User: Which surface of this HTH arsR-type domain-containing protein does the 65-residue minibinder cover?

Target: MSNNESPVTFTTPMLKAIANPLRRQILSTLSAMESARAADLAQALDIPANKVSFHLRELAKAQMIVEVPELARDKRDRVWKSAAEAYTTGEVGQREDDPSGVVMDAYLGQVVNDEQRRLQAAMHHGARHYSGEEAGEAKARLMSSDLMLTMDEMRELISRLEKVIPAFREDLKNGKIESSQPAEEREIWHVMTLLNAESLLNESHQGDRSPQNPK

Starting binder: MTFLEFSKWFLDNEDRFLKVLERLIEEGNDERLEEATKKFHELEGYYIEQFANPDGNLIEYDLEL

Structure prediction before any mutation:
């Protein structure tokens, strides 16, 4: 939208590359920083630079990152950026090199675990922040809403939501977002959006086989 | 076995691999480096398989390099 690029469909090599938790975190951090050197990522993640360098080479082999030679200070200075701004899983059942879906399932399971960990950290932070045990600004926001929607209305909502982050990113680049704080105080914020039909929760309980009320 | 236990097992073995990798780079032993990387990719493949379809057993990761 704001960058005019469609999401890239994950290839199986890409999914294998990011099934590794550290490699996935490195890619995510690189994307947030827009471009970075191995040393920048090592500092941001507080991990050894040799771990970062190995995983960057693996990401490059999977074509998930590319060099940015115009930012390099010399030929030995490697600056990286993500090869795409957004990814999608694409159509189910269309992968010849993962016909059983094992790689896709592993990736999706990793995403679930990552988001569960984030939610737990946010809730723990919230409890300590609002009890007065921690000073400073709140570092998490949780927002929930419930709507009665048809499928067409839900599709319209998704279309609108998909435009928000790209437009905000473009406004940041163009200096349209007012901030009293300098750019040096930026930190990485994770944004997750989930839409689900509440009927999915009933399906998760169908294994219980509880009788329904008589008609 | 829990996901946390399985993830810790994988990350511990990744740390072992990266220490071996660092040593092999310092020694300039390209053939051993390639072999160690191949073994690590096999470990990653196992991690993927077990995460998607767990059987509850952990293998011994043998990195004799």
């Amino acid at each position: 939208m704001s960058n005019n690029e469609s999401p890239v469909t994950f290839t199986t090599p890409m999914l294998k590359a990011i099934a590794n938790p550290l490699r996935r975190q490195i890619l995510s951090t690189l994307s947030a920083m827009e471009s970075a050197r191995a040393a920048d990522l090592a500092q941001a993640l507080d991990i050894p630079a040799n771990k970062v360098s190995f995983h960057l080479r693996e990401l490059a082999k999977a074509q998930m990152i590319v060099e940015v030679p115009e930012l390099a200070r010399d030929k030995r200075d490697r600056v990286w950026k993500s090869a795409a701004e957004a990814y999608t899983t694409g159509e189910v059942g269309q992968r010849e090199d993962d016909p059983s879906g094992v790689v896709m399932d592993a990736y999706l399971g990793q995403v679930v675990n990552d988001e569960q960990r984030r939610l737990q950290a946010a809730m723990h932070h919230g409890a300590r922040h609002y009890s007065g045990e921690e000073a400073g600004e709140a570092k998490a926001r949780l927002m929930s809403s419930d709507l009665m929607l048809t499928m067409d209305e839900m599709r319209e909502l998704i279309s609108r939501l998909e435009k928000v982050i790209p437009a905000f990113r473009e406004d940041l680049k163009n200096g349209k977002i007012e901030s009293s704080q300098p750019a040096e105080e930026r930190e990485i914020w994770h944004v997750m959006t989930l839409l689900n039909a509440e009927s999915l929760l009933n399906e998760s309980h169908q294994g219980d086989r509880s009788p329904q009320n008589p008609k | 076995m829990t996901f946390l236990e399985f993830s810790k097992w994988f990350l511990d073995n990744e740390d072992r691999f990266l220490k071996v990798l660092e040593r092999l780079i310092e020694e300039g032993n390209d053939e051993r480096l390639e072999e160690a990387t191949k073994k690590f990719h096999e470990l990653e493949g196992y991690y993927i398989e077990q995460f998607a379809n767990p059987d509850g057993n952990l293998i011994e990761y043998d990195l004799e390099l």

Reply: Two binder helices lie across a mostly helical surface of the target, spanning Lys16 to Arg23, Asn50 to Glu58 and Val102 to Arg117. All structures and effects on binding here come from computer modelling, not measurement.

User: What happens with tyrosine in place of the binder's Phe10 and lysine in place of its Phe51?

Reply: The modelled interface deteriorates sharply. Originally, Phe10 rests on target Asn20 and Pro21, and Phe51 on target Ala106, Gly109 and Gln110. Lysine's charge may suit that uncharged patch poorly, but the variant has no reliable pose to inspect.

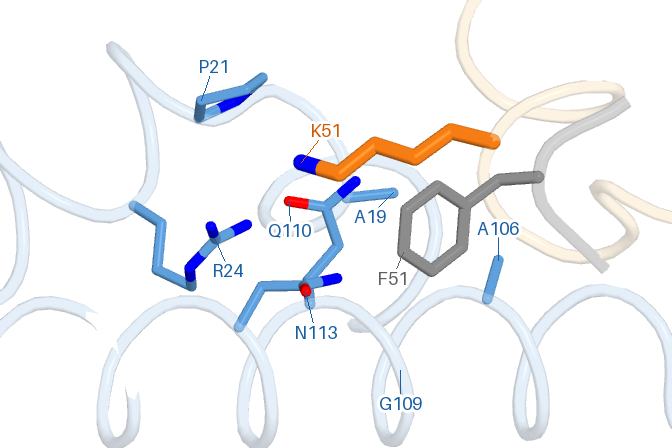
Lysine in place of Phe51, overlaid on the starting pose near target Ala106 and Gln110, with the old side chain gray, the new orange and target residues blue. Here and below, any dashes link polar atoms that lie close in one sampled model; the text counts only contacts that most of the models share.

User: And tyrosine in place of His41, with threonine in place of Ile48?

Reply: Again it deteriorates greatly, leaving the binder's placement uncertain. In the starting design, His41 hydrogen-bonds to target Glu58, while Ile48 nestles among target Lys16, Ala19, Val103 and Ala106. Threonine may be too small and polar there, though either mutation could be responsible.

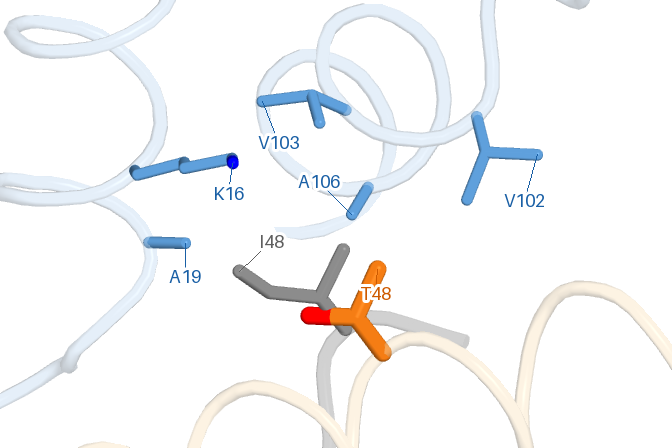
Threonine in place of Ile48, overlaid on the starting pose near target Ala19 and Val103.

User: What about aspartate in place of Phe10 and methionine in place of Ala52?

Reply: A large deterioration follows, with no dependable pose. Aspartate probably cannot replace a ring against target Pro21, and methionine may crowd target Val102 and Ala106, where alanine fits.

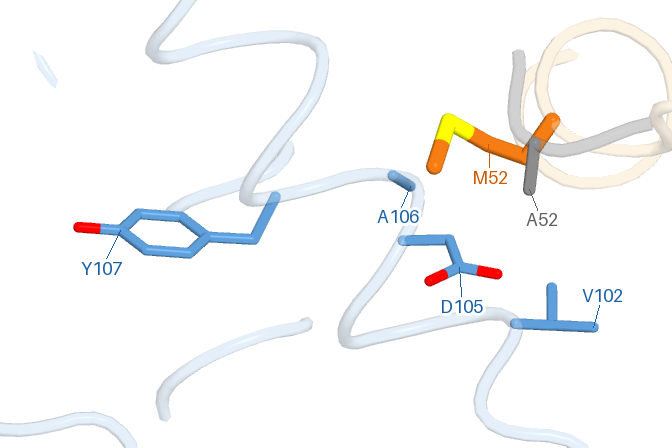
Methionine in place of Ala52, overlaid on the starting pose near target Val102 and Ala106.

User: Tyrosine in place of Phe17, and arginine in place of Tyr47?

Reply: The interface deteriorates severely. Phe17 normally meets target Phe54, while Tyr47 touches target Pro21 and hydrogen-bonds to Gln110. Flexible, charged arginine may replace that ring poorly, but the new contacts cannot be established.

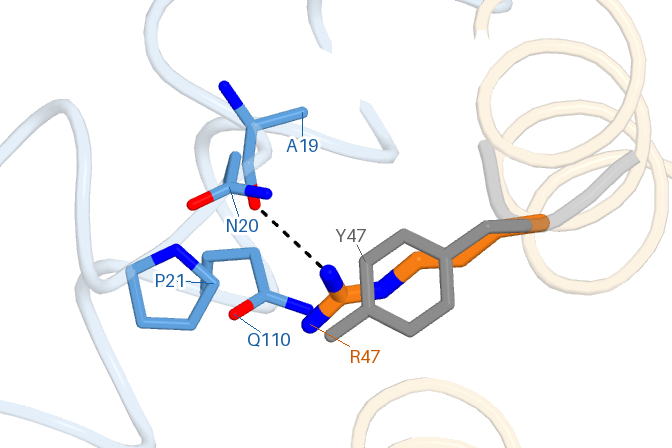
Arginine in place of Tyr47, near target Pro21 and Gln110.

User: How does aspartate in place of Ile48 fare with tryptophan in place of Ala52?

Reply: The modelled interface deteriorates heavily, and no trustworthy pose emerges. Both original residues sit against the nonpolar patch formed by target Val102, Val103 and Ala106, which plausibly resists the added charge, the bulk or both.

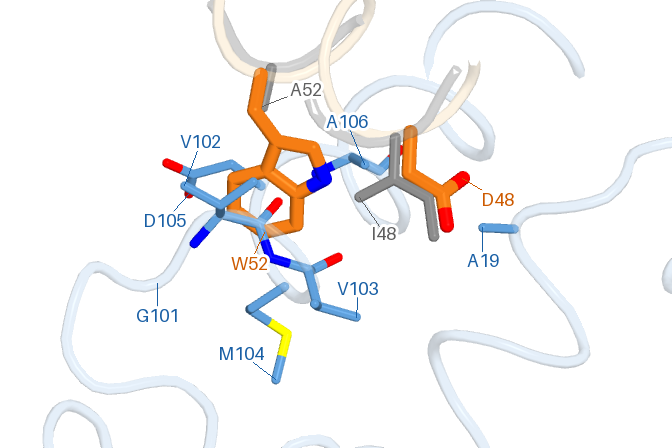
Aspartate in place of Ile48 and tryptophan in place of Ala52, overlaid on the starting pose near target Val102, Val103 and Ala106.

User: Arginine in place of Leu21, with lysine in place of Glu42?

Reply: The interface is essentially unchanged, so the starting design remains the current lead. Like leucine, arginine lies against target Phe54, though it nears the similarly charged Arg57. Binder position 42 makes no lasting contact either way.

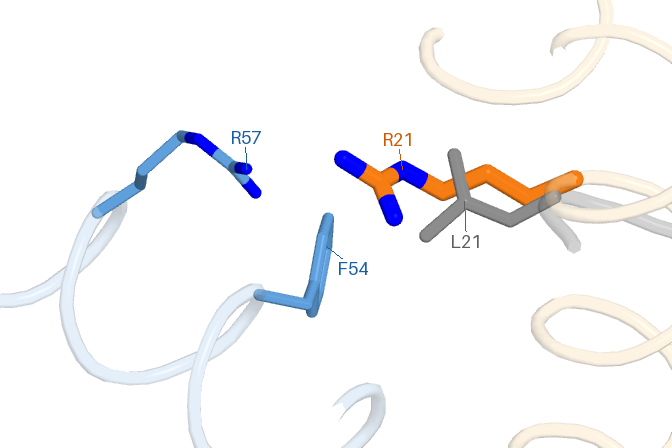
Arginine in place of Leu21, near target Phe54 and Arg57.

User: Phenylalanine in place of Leu18, and leucine in place of Phe51?

Reply: The modelled interface improves, making this variant the current lead. Phe18 keeps leucine's contacts with target Lys51 and Phe54 and adds His55. Leu51 retains target Ala106 and Gln110 but loses Gly109. The broader ring at 18 may explain the gain, although neither mutation is isolated.

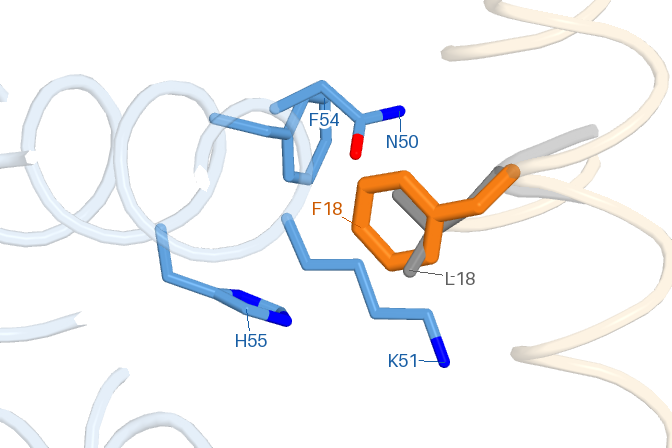
Phenylalanine in place of Leu18, near target Lys51, Phe54 and His55.

User: What about lysine in place of Ser7, with arginine in place of Leu21?

Reply: It improves, and both mutations join the current lead. Lys7 reaches target Pro21, where serine had no stable contact, and Arg21 stays on target Phe54. Binder Leu4 gains target Arg117 and binder Glu22 hydrogen-bonds to target Asn50, while His41 loses its bond to target Glu58. Arginine's earlier neutral showing suggests lysine's longer reach helps, but the backgrounds differ.

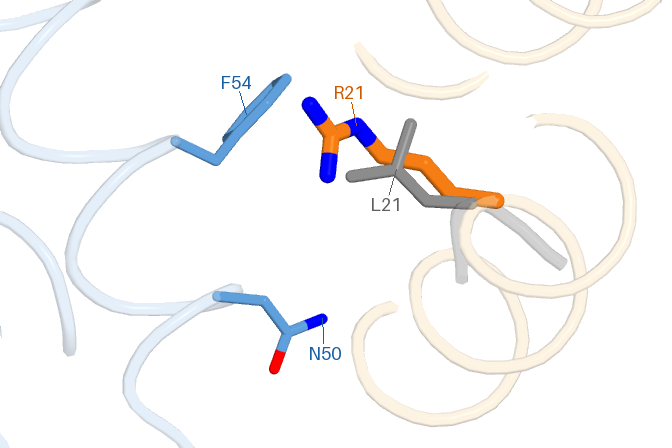
Arginine in place of Leu21, near target Asn50 and Phe54.

User: Lysine in place of Phe40, and phenylalanine in place of Tyr47?

Reply: The interface deteriorates sharply, with no convincing placement. In the current lead, Phe40 meets target Phe54 and Tyr47 meets target Pro21. Exchanging a ring for a charge seems more disruptive than removing a hydroxyl, but that is inference.

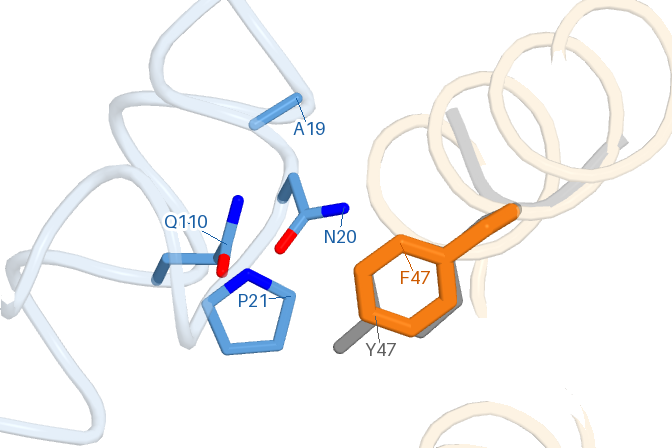
Phenylalanine in place of Tyr47, overlaid on the current lead's pose near target Pro21 and Gln110.

User: Phenylalanine in place of Glu14, with methionine in place of Leu51?

Reply: This brings a large deterioration. Glu14's hydrogen bonds to target Asn20 and His55 give way to ring contacts with target Lys51, Phe54 and His55, and binder Thr37 and Phe40 lose Phe54. Met51 keeps target Ala106 but not Gln110. The new packing apparently cannot repay these losses.

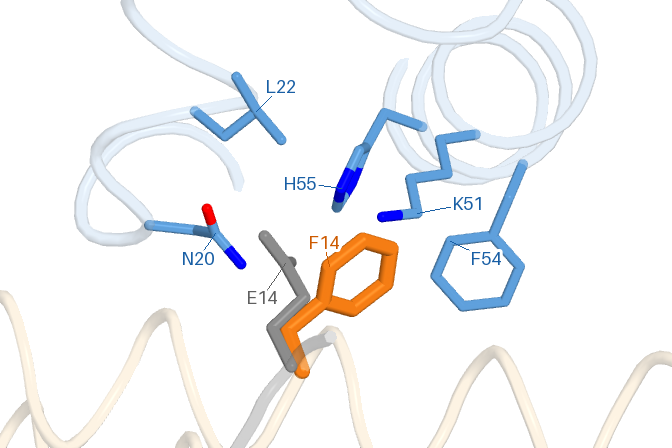
Phenylalanine in place of Glu14, near target Asn20, Phe54 and His55.

User: And tyrosine in place of Phe10, with isoleucine in place of Leu51?

Reply: The modelled interface deteriorates. Tyr10 still touches target Pro21 and now hydrogen-bonds to Asn20, and Ile51 keeps leucine's partners. Binder Lys7 approaches the positive target Arg24, but the contacts offer no clear explanation.

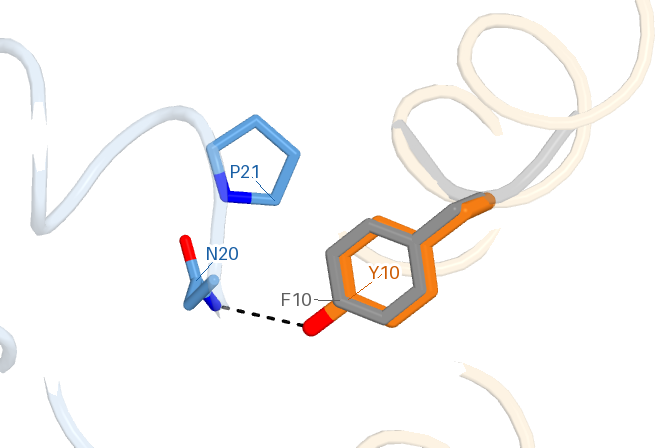
Tyrosine in place of Phe10, near target Asn20 and Pro21.

User: Isoleucine in place of Phe17, and aspartate in place of Gly45?

Reply: The interface improves, and the current lead takes both. Position 17 gives up target Phe54, and neither new residue steadily touches the target. Binder Phe40 takes over target His55 from Phe18, while Glu22 loses its bond to target Asn50. The contacts leave the gain unexplained, though replacing glycine might steady the helix.

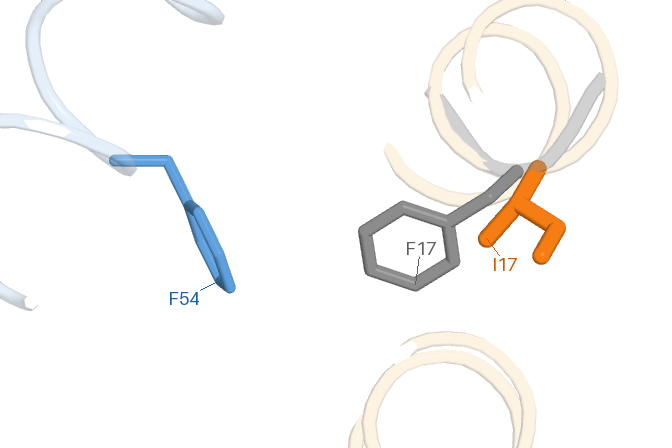
Isoleucine in place of Phe17, shown with target Phe54.

User: What about asparagine in place of Phe10 and valine in place of Asp55?

Reply: It deteriorates greatly. Where the ring covered target Asn20 and Pro21, asparagine only grazes Pro21. Binder Leu11 also loses that proline, and Glu44 its bond to target Asn20. Binder position 55, in a loop, has no lasting contact either way, so the missing ring is the likelier cause.

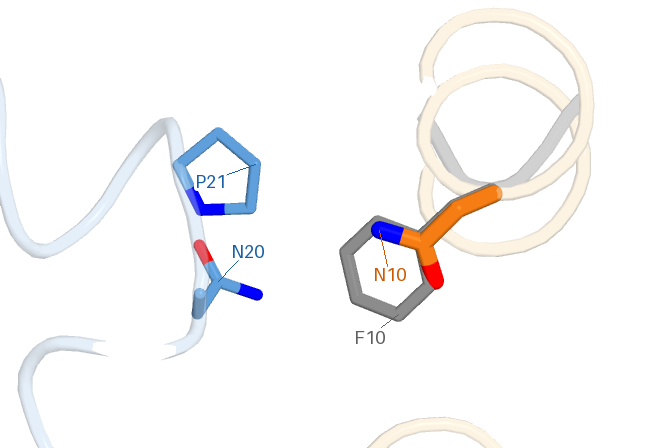
Asparagine in place of Phe10, near target Asn20 and Pro21.

User: Leucine in place of Glu22, with histidine in place of Leu51?

Reply: Here the interface deteriorates. Either residue at 22 merely brushes target Asn50, and His51 keeps target Ala106 and Gln110. The contacts reveal little, though polar histidine may suit that patch less well.

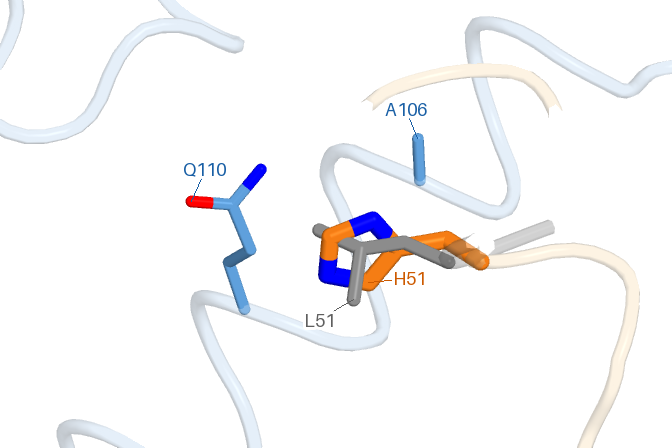
Histidine in place of Leu51, near target Ala106 and Gln110.

User: Serine in place of Phe40, and arginine in place of His41?

Reply: The modelled interface deteriorates steeply. Serine loses the ring's contacts with target Phe54 and His55, and binder Glu14 loses its bond to that histidine. Arg41 turns a glancing contact with target Glu58 into a salt bridge, but nears the positive Lys61. Lost packing probably outweighs the new bridge.

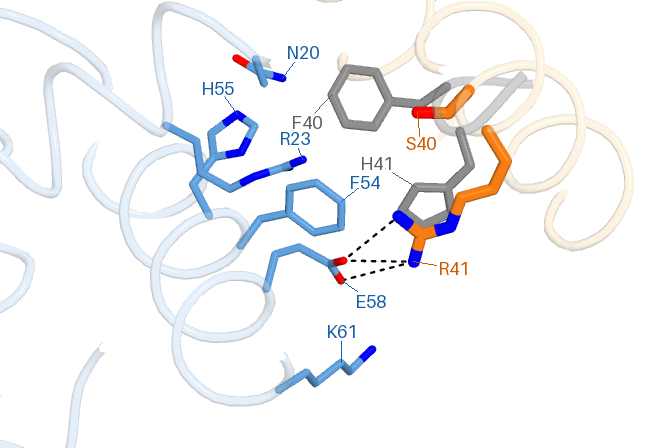
Serine in place of Phe40 and arginine in place of His41, near target Phe54, His55, Glu58 and Lys61.

User: How about tyrosine in place of Phe10, with alanine in place of Leu11?

Reply: The interface deteriorates. Tyr10 again keeps target Pro21 and hydrogen-bonds to Asn20, but alanine loses leucine's contact with the proline. Thinner cover there may be the cost, though tyrosine could contribute too.

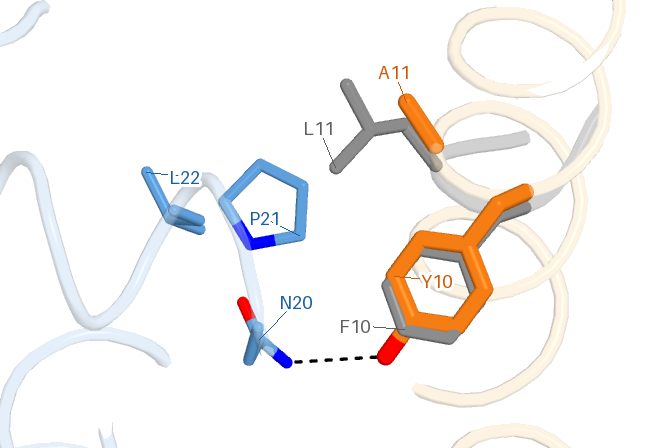
Tyrosine in place of Phe10 and alanine in place of Leu11, near target Asn20 and Pro21.

User: Valine in place of Leu11, and glutamine in place of Glu44?

Reply: A severe deterioration results, with the pose unresolved. In the current lead, Leu11 touches target Pro21, while Glu44 hydrogen-bonds to target Asn20 and forms a salt bridge with Arg23. Neutral glutamine cannot make that bridge, and shorter valine may miss the proline.

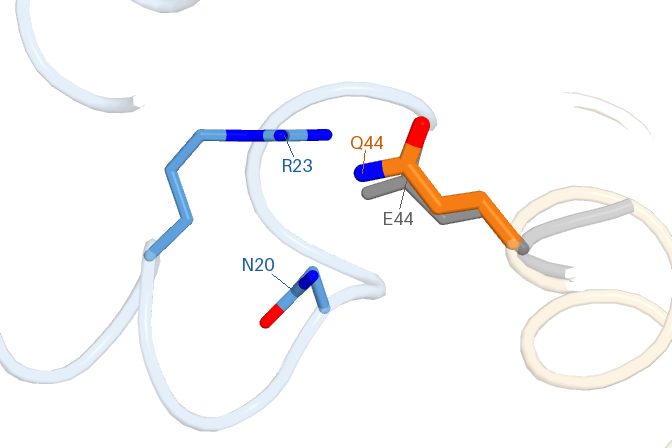
Glutamine in place of Glu44, overlaid on the current lead's pose near target Asn20 and Arg23.

User: Which design is best overall?

Reply: The variant carrying Lys7, Ile17, Phe18, Arg21, Asp45 and Leu51. Its interface is confidently modelled and improves greatly on the start.

Its sequence: MTFLEFKKWFLDNEDRIFKVRERLIEEGNDERLEEATKKFHELEDYYIEQLANPDGNLIEYDLEL

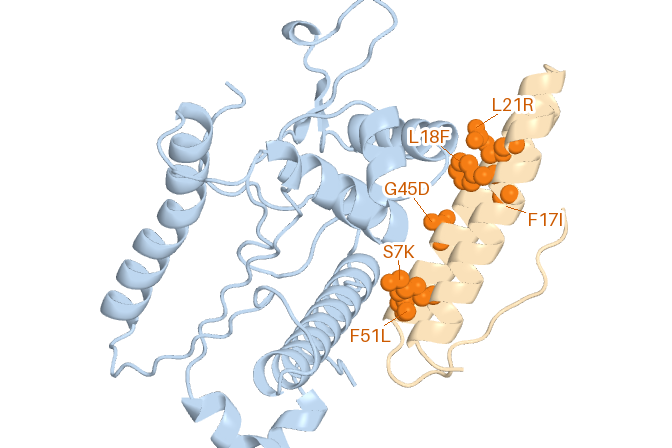
The whole complex, with the target pale blue, the binder pale orange and side chains differing from the start as orange spheres.

User: What does this target want from a binder?

Reply: The predictions favor aromatic rings at binder positions 18 and 40 around target Phe54, and cover for target Pro21 from binder Phe10, Leu11, Tyr47 and perhaps Lys7. They favor glutamate at 14, bonding to target Asn20 and His55, and at 44, engaging target Asn20 and Arg23. Along target Val102 to Gln110, they prefer the binder's aliphatic Ile48 and Leu51 with a small Ala52.

They disfavor small or charged replacements for the rings at 10 and 40, polar residues at 48 and 51, bulk at 52 and loss of either glutamate. Even tyrosine at 10 appears only in poorer variants. Because the mutations come in pairs, each preference remains an inference.